# Designing an antibody Fv against an Acidobacteriota anti-sigma factor antagonist

Target, the anti-sigma factor antagonist from an Acidobacteriota bacterium: MSLSIEIRQIEVVVVLELAGRLSVLEPEVKQIARRLIERGARFFIINLANVSYLDNFGLGQLCWIYTVVRNRGGDMKLLKPTPRIKQLLNITKLDTVFESCDREADAIASMPVVRTSVSV

Starting Fv, numbered sequentially along each chain: VH: EVQLVESGGGLVQPGGSLRLSCVASGFTFSSYSMNWVRQAPGKGLEWLSYINSDGDPIYYADSVKGRFTISRDNAKNSMYLQMNSLRAEDTAVYYCVREAKLSRSYGVPVDLPSWGQGTLVTVSS VL: DIVMTQSPLSLPVTPGEPASISCRSSQSSLGFSPWLLDWYLQKPGQSPQLLIYLISNRASGVPDRFSGSGSGTDFTLKISRVEAEDVGVYYCMQGQLPSTFGQGTRLEIK

Predicted structure:
């Protein structure tokens, strides 16, 4: 089983919708996030509803995204983690780092929006 | 083989209502987000609505917000578009479109979007 | 909604010559531009097919004579050598929801 990714954008927020196995073998999530961050994305929602397998290497990809965007004034939130994923986050203590939401609208509304000048 | 079959189009008067259906086969429908897109005769493409694989979230184009309602029934491999308060400018071919995904399965990097053949809606008095 | 403006709307090209299609976005009310930009081709009598996603990535099976580029509000599709099979209408589409298409560029062999 492989990983598939749907990408959406709502205003300043990028949503990565993952399905399948988030692991070491093909780290597409990190690569996609890097490209979007290079183009200016700073706020990410990672939808985990259809993630059937998540290991420490997959968590490492999420930690990388979180660290990079936080260092650049952004944020990353999790969306719809399964009970198994919530348990993994608890065991690794990453539930103290990542904020999780059950609805996309709530995740978007809770993003720390900083109004900037409309000069680009 | 991926198939998307739209139905429910036809002739309707302004102010009327119509319900479009899209029946999917050849893939795991419940794992994919879906879209409605229309194309007026001789005109360009217009995206109308998006629905996530589990039904949340839903988004609409401003041109149809408040008049059209997208829904899905994953047990029936079906997506629907309820169209109310129809206007002449809603005349178009309506397409059911499966959202694209990036994938690394077996060296296939992208699941291409799949489009149905379309169903014609004519709004005329 | 973000408005996508394509140029030109009609593009006659001699076979074997390059072609270039421009797409410009308006900005959102928060002053950002779309990061998700796709290109589609609708050949005569066919449903649209994806050519380019995420500004510059070719979809599976798309020849390497097609390339996409852009940043900010300005995006370009280039065809290095136009072939007869490239005839059709090209659309850019921005992926910030609600999504919007450009008006389309009709490419024809002259």
């Amino acid at each position: 089983m492989s990983l598939s990714i749907e990408i959406r954008q709502i205003e300043v927020v990028v949503v990565l919708e993952l399905a399948g196995r988030l692991s070491v073998l093909e780290p597409e999530v990190k690569q996609i996030a890097r490209r979007l961050i290079e183009r200016g994305a700073r706020f990410f929602i990672i939808n985990l509803a259809n993630v059937s397998y998540l290991d420490n290497f997959g968590l490492g990809q999420l930690c990388w995204i979180y660290t990079v965007v936080r260092n650049r004034g952004g944020d990353m939130k999790l969306l719809k983690p399964t009970p198994r994923i919530k348990q993994l986050l608890n065991i690794t203590k990453l539930d103290t780092v990542f904020e999780s939401c059950d609805r996309e609208a709530d995740a978007i509304a809770s993003m720390p929006v900083v109004r900037t000048s409309v000069s680009v | 083989e991926v198939q998307l079959v739209e139905s429910g189009g036809g002739l309707v008067q302004p102010g009327g209502s119509l319900r479009l259906s899209c029946v999917a086969s050849g893939f795991t429908f419940s794992s994919y987000s879906m879209n409605w897109v229309r194309q007026a005769p001789g005109k360009g493409l217009e995206w109308l609505s998006y629905i996530n694989s589990d039904g949340d979230p839903i988004y609409y184009a401003d041109s149809v917000k408040g008049r059209f309602t997208i829904s899905r029934d994953n047990a029936k491999n079906s997506m629907y578009l309820q169209m109310n308060s129809l206007r002449a400018e809603d005349t178009a071919v309506y397409y059911c479109v499966r959202e694209a995904k990036l994938s690394r399965s077996y060296g296939v990097p992208v699941d291409l979007p799949s489009w149905g053949q379309g169903t014609l809606v004519t709004v005329s008095s | 909604d973000i408005v996508m403006t394509q140029s030109p709307l009609s593009l006659p090209v001699t076979p074997g010559e390059p072609a270039s299609i421009s797409c410009r976005s308006s900005q959102s009310s928060l002053g950002f531009s779309p990061w998700l930009l796709d290109w589609y081709l609708q050949k005569p009598g066919q449903s649209p097919q994806l050519l380019i996603y995420l500004i510059s990535n070719r979809a599976s099976g798309v020849p390497d004579r097609f390339s996409g580029s852009g940043s900010g509000t300005d995006f370009t599709l280039k065809i290095s050598r136009v072939e007869a099979e490239d005839v059709g209408v090209y659309y850019c589409m921005q992926g910030q929801l609600p999504s919007t298409f450009g008006q389309g560029t009709r490419l024809e062999i002259k």

All structures and binding outcomes here are computational predictions, and none has been measured.

## 1. What does VL S99R do in CDR-L3?

Prediction: Predicted affinity is much higher, and the substitution is carried forward. Serine makes no steady contact, and the longer arginine only brushes target I7 and R8. Elsewhere, VH D56 gains a salt bridge to target R103. These modest changes do not explain so large a gain.

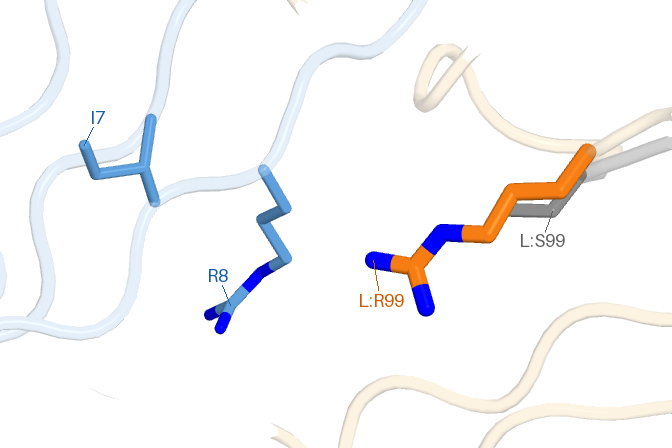
VL S99R beside target I7 and R8, with the old side chain gray, the new one orange and target residues blue. These views use one predicted model apiece and draw its polar contacts as dashes; only those that persist from model to model count as bonds in the text.

## 2. How does the framework substitution VL N57Q fare?

Prediction: Predicted affinity is about level with the best design so far, so N57 stays. Asparagine hydrogen-bonds to R35 on a target helix, while the longer glutamine finds no lasting partner. VH D56 also loses its salt bridges to target K80 and R103, suggesting that these polar links are dispensable.

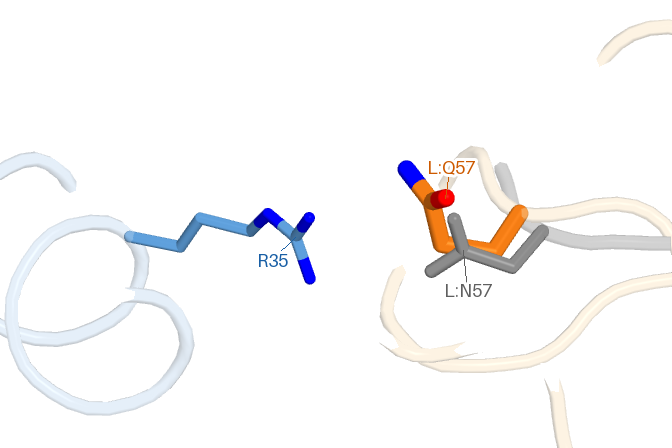
VL N57Q with target R35.

## 3. What follows from VH N52W in CDR-H2?

Prediction: This design is a much poorer predicted binder and is dropped. Like asparagine, tryptophan hydrogen-bonds to target E17, and it also packs against that residue. VH D56 loses its salt bridge to target K80, but that cost little in design 2. The large ring may simply fit this polar patch badly.

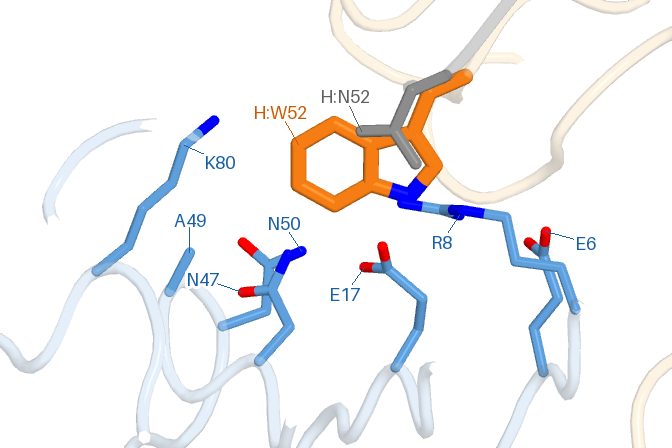
VH N52W among target E6, R8, E17, N47, A49, N50 and K80.

## 4. What is the effect of VH L102P in CDR-H3?

Prediction: Predicted affinity falls far below the best design so far, and leucine stays. L102 forms a backbone-to-backbone hydrogen bond with I5 on a target strand and rests against target I7 and I32. The proline design has no reliably modelled pose. Proline lacks a backbone NH and constrains the loop, which could disrupt both pairing and packing.

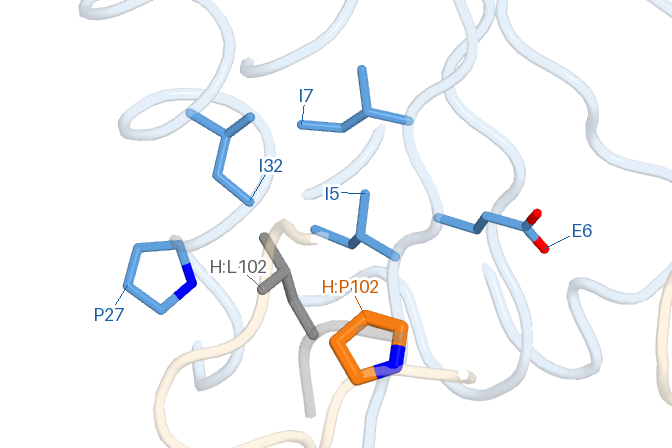
VH L102P with target I5, E6, I7, P27 and I32.

## 5. How does VH N52Y compare?

Prediction: The result is a poorer predicted binder, though less so than with tryptophan, and N52 is kept. Tyrosine preserves the hydrogen bond to target E17 and adds packing there, while VH D56 again loses its bridge to target K80. Both aromatics lose ground despite keeping the bond, so a compact side chain probably fits better.

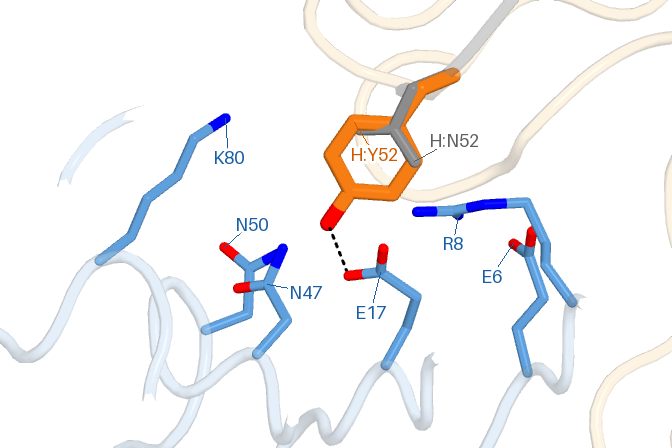
VH N52Y among target E6, R8, E17, N47, N50 and K80.

## 6. What happens with VH P57Y in CDR-H2?

Prediction: Predicted affinity is much lower, so proline remains. Proline lies against target E104, whereas tyrosine also reaches target I10, A105 and I108. Around it, VH N52 switches its hydrogen bond from target E17 to E104, and VH D56 loses target R103 and sits near the like-charged E104. The rearrangement of this loop's contacts may outweigh the added packing.

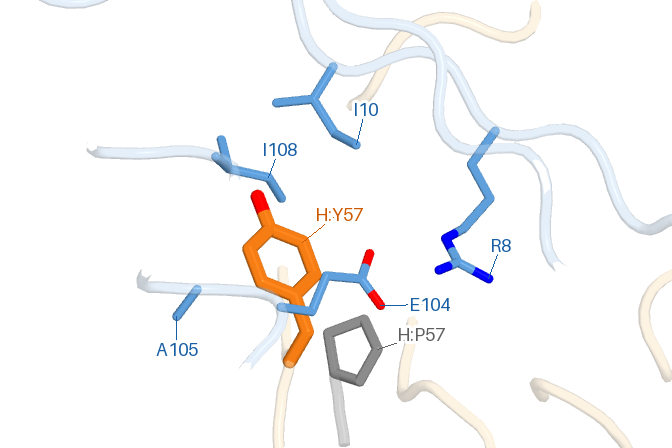
VH P57Y with target R8, I10, E104, A105 and I108.

## 7. What does VL S33T do in CDR-L1?

Prediction: Predicted affinity is essentially unchanged, and the substitution is not kept. Serine and threonine both just graze target Q9, so the extra methyl group appears to have little to act on.

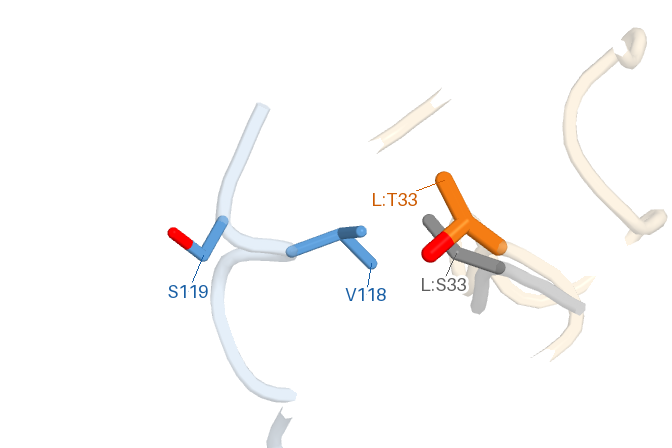
VL S33T with target V118 and S119.

## 8. How does VH S105D fare in CDR-H3?

Prediction: This design roughly matches the best design so far in predicted affinity, and serine stays. A faint contact with target S2 becomes a hydrogen bond. Near the target's N-terminus, such a bond may offer little over bonding to water.

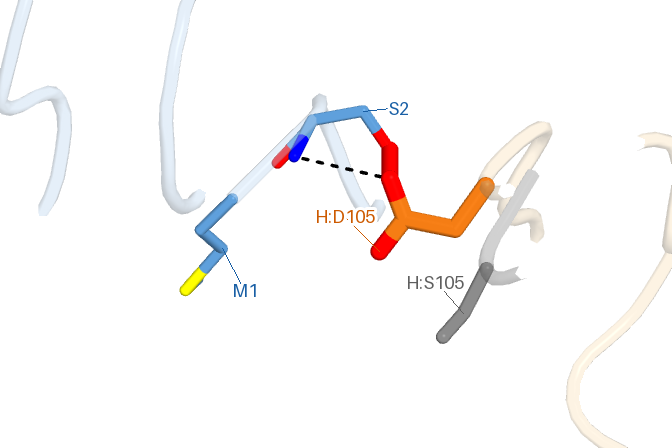
VH S105D beside target M1 and S2.

## 9. What comes of VH P57V?

Prediction: Valine gives a poorer predicted binder and is set aside. It packs against target E104 as proline does, but VH Y59 loses its hydrogen bond to that residue. VH S53 replaces N52 as the partner of target E17, and VH D56 loses target R103. Both replacements for P57 disturb neighboring contacts, suggesting that proline's rigidity helps shape CDR-H2.

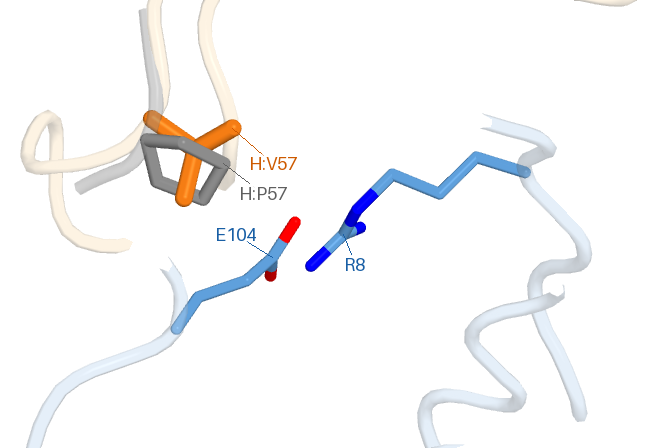
VH P57V with target R8 and E104.

## 10. What is the effect of VH S105G?

Prediction: Predicted affinity hardly moves, so glycine is not adopted. Serine's slight contact with target S2 gives way to a backbone hydrogen bond with target E28, and VH D56 loses its bridge to target K80. With serine, aspartate and glycine performing alike, this side chain seems to matter little.

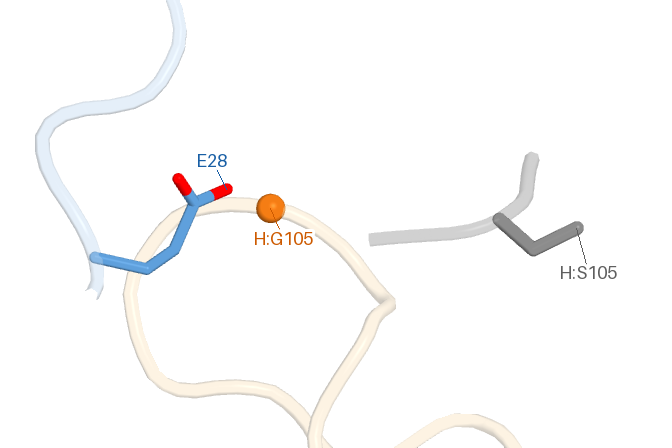
VH S105G near target E28, with the old binder laid onto the new pose.

## 11. What follows from VH Y50H in CDR-H2?

Prediction: Predicted affinity drops sharply, and tyrosine is retained. Y50 hydrogen-bonds to and packs against target E6 and R8, while histidine keeps only the R8 packing. VH N52 gains a hydrogen bond to target R8, and VH D56 loses its bridge to target K80. The smaller, more polar ring may fill this site less well.

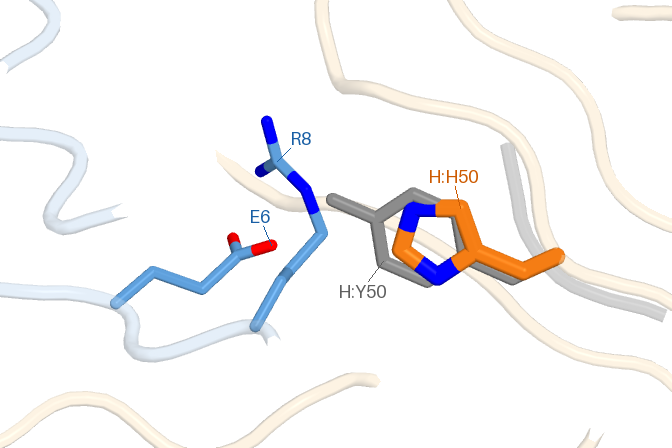
VH Y50H with target E6 and R8.

## 12. How does VH Y59E fare in CDR-H2?

Prediction: It is a far poorer predicted binder and goes no further. Tyrosine packs against target I10 and hydrogen-bonds to target E104, but glutamate holds no steady contact. VL L97 also loses its packing on target R8, and VH D56 its bridge to target R103. A carboxylate probably suits neither the hydrophobic I10 nor the acidic E104.

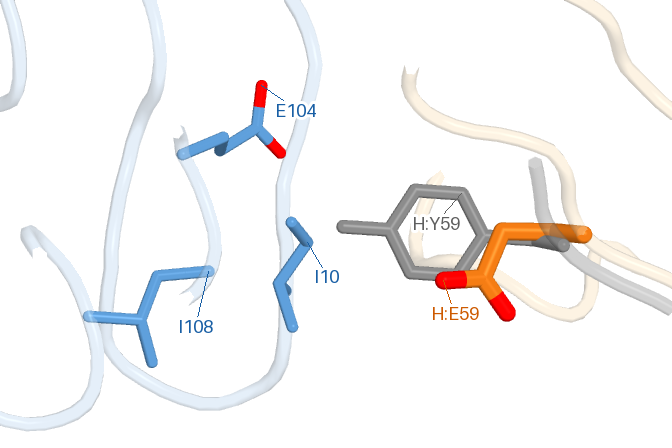
VH Y59E with target I10, E104 and I108.

## 13. What happens with VH Y50F?

Prediction: Predicted affinity stays about the same, and Y50 remains. Phenylalanine gives up the hydrogen bonds to target E6 and R8 and packs only against R8. Histidine made that same contact yet fared much worse, so a larger, less polar ring appears to matter more than the hydroxyl.

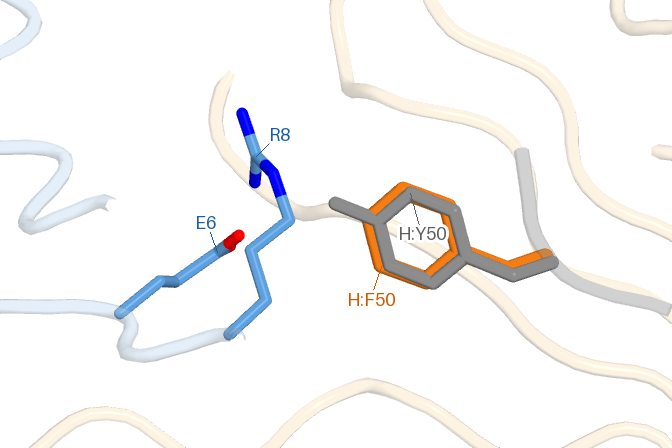
VH Y50F with target E6 and R8.

## 14. What does the framework substitution VL N57I do?

Prediction: Predicted affinity is higher than for the best design so far, and isoleucine is kept. It packs against target R35, while neighboring VL S56 takes over the hydrogen bond that asparagine made. VL L97 gains packing on target I10, whereas VH L102 loses target I7 and VH D56 loses both salt bridges. Arginine's hydrocarbon stem may reward a nonpolar partner, which glutamine did not provide.

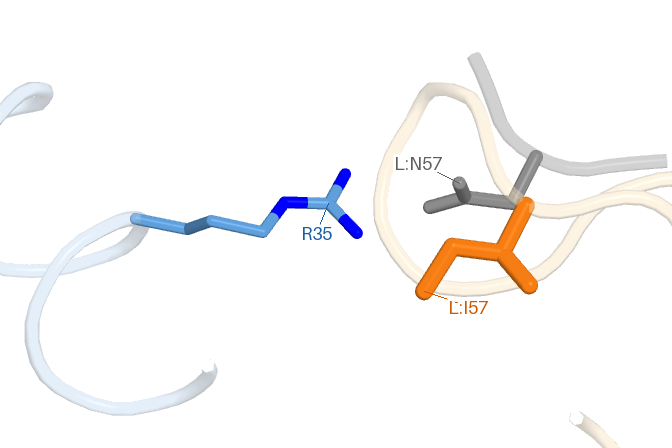
VL N57I with target R35.

## Which design is best overall?

VL S99R/N57I is a much better predicted binder than the starting Fv, and its interface is modelled with confidence.

Final sequences: VH: EVQLVESGGGLVQPGGSLRLSCVASGFTFSSYSMNWVRQAPGKGLEWLSYINSDGDPIYYADSVKGRFTISRDNAKNSMYLQMNSLRAEDTAVYYCVREAKLSRSYGVPVDLPSWGQGTLVTVSS VL: DIVMTQSPLSLPVTPGEPASISCRSSQSSLGFSPWLLDWYLQKPGQSPQLLIYLISIRASGVPDRFSGSGSGTDFTLKISRVEAEDVGVYYCMQGQLPRTFGQGTRLEIK

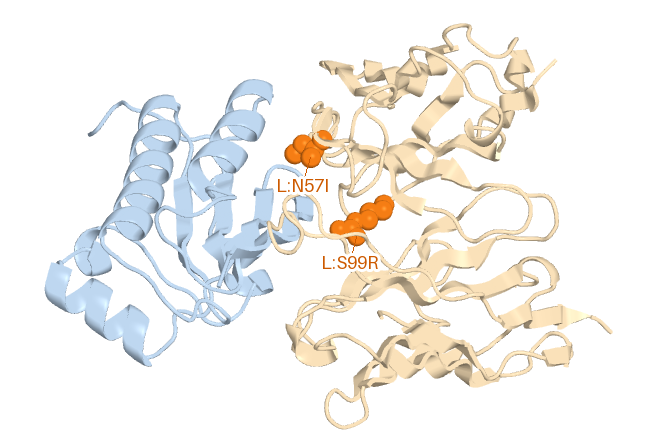
The final complex, with the target pale blue, the binder pale orange and side chains that differ from the start as orange spheres.

## What does this target want from a binder?

The predictions favor keeping the hold on the target strand spanning S4 to I10. VH L102 pairs with the backbone at target I5, and VL L97 and W35 bond at target Q9. W35 also packs against target V12, V14 and R39 to A41, although neither VL position was varied.

In CDR-H2, they favor tyrosine or phenylalanine at VH 50 against target R8, compact asparagine at VH 52 beside target E17, proline at VH 57, and tyrosine at VH 59 across target I10 and E104. In VL, they favor nonpolar isoleucine at 57 against target R35, and arginine at 99 for reasons that remain unclear.

VL 33 and VH 105 tolerate the small changes tried, and the VH D56 salt bridges appear optional. The predictions argue against proline at VH 102, histidine at VH 50, bulky aromatics at VH 52, tyrosine or valine at VH 57, and glutamate at VH 59.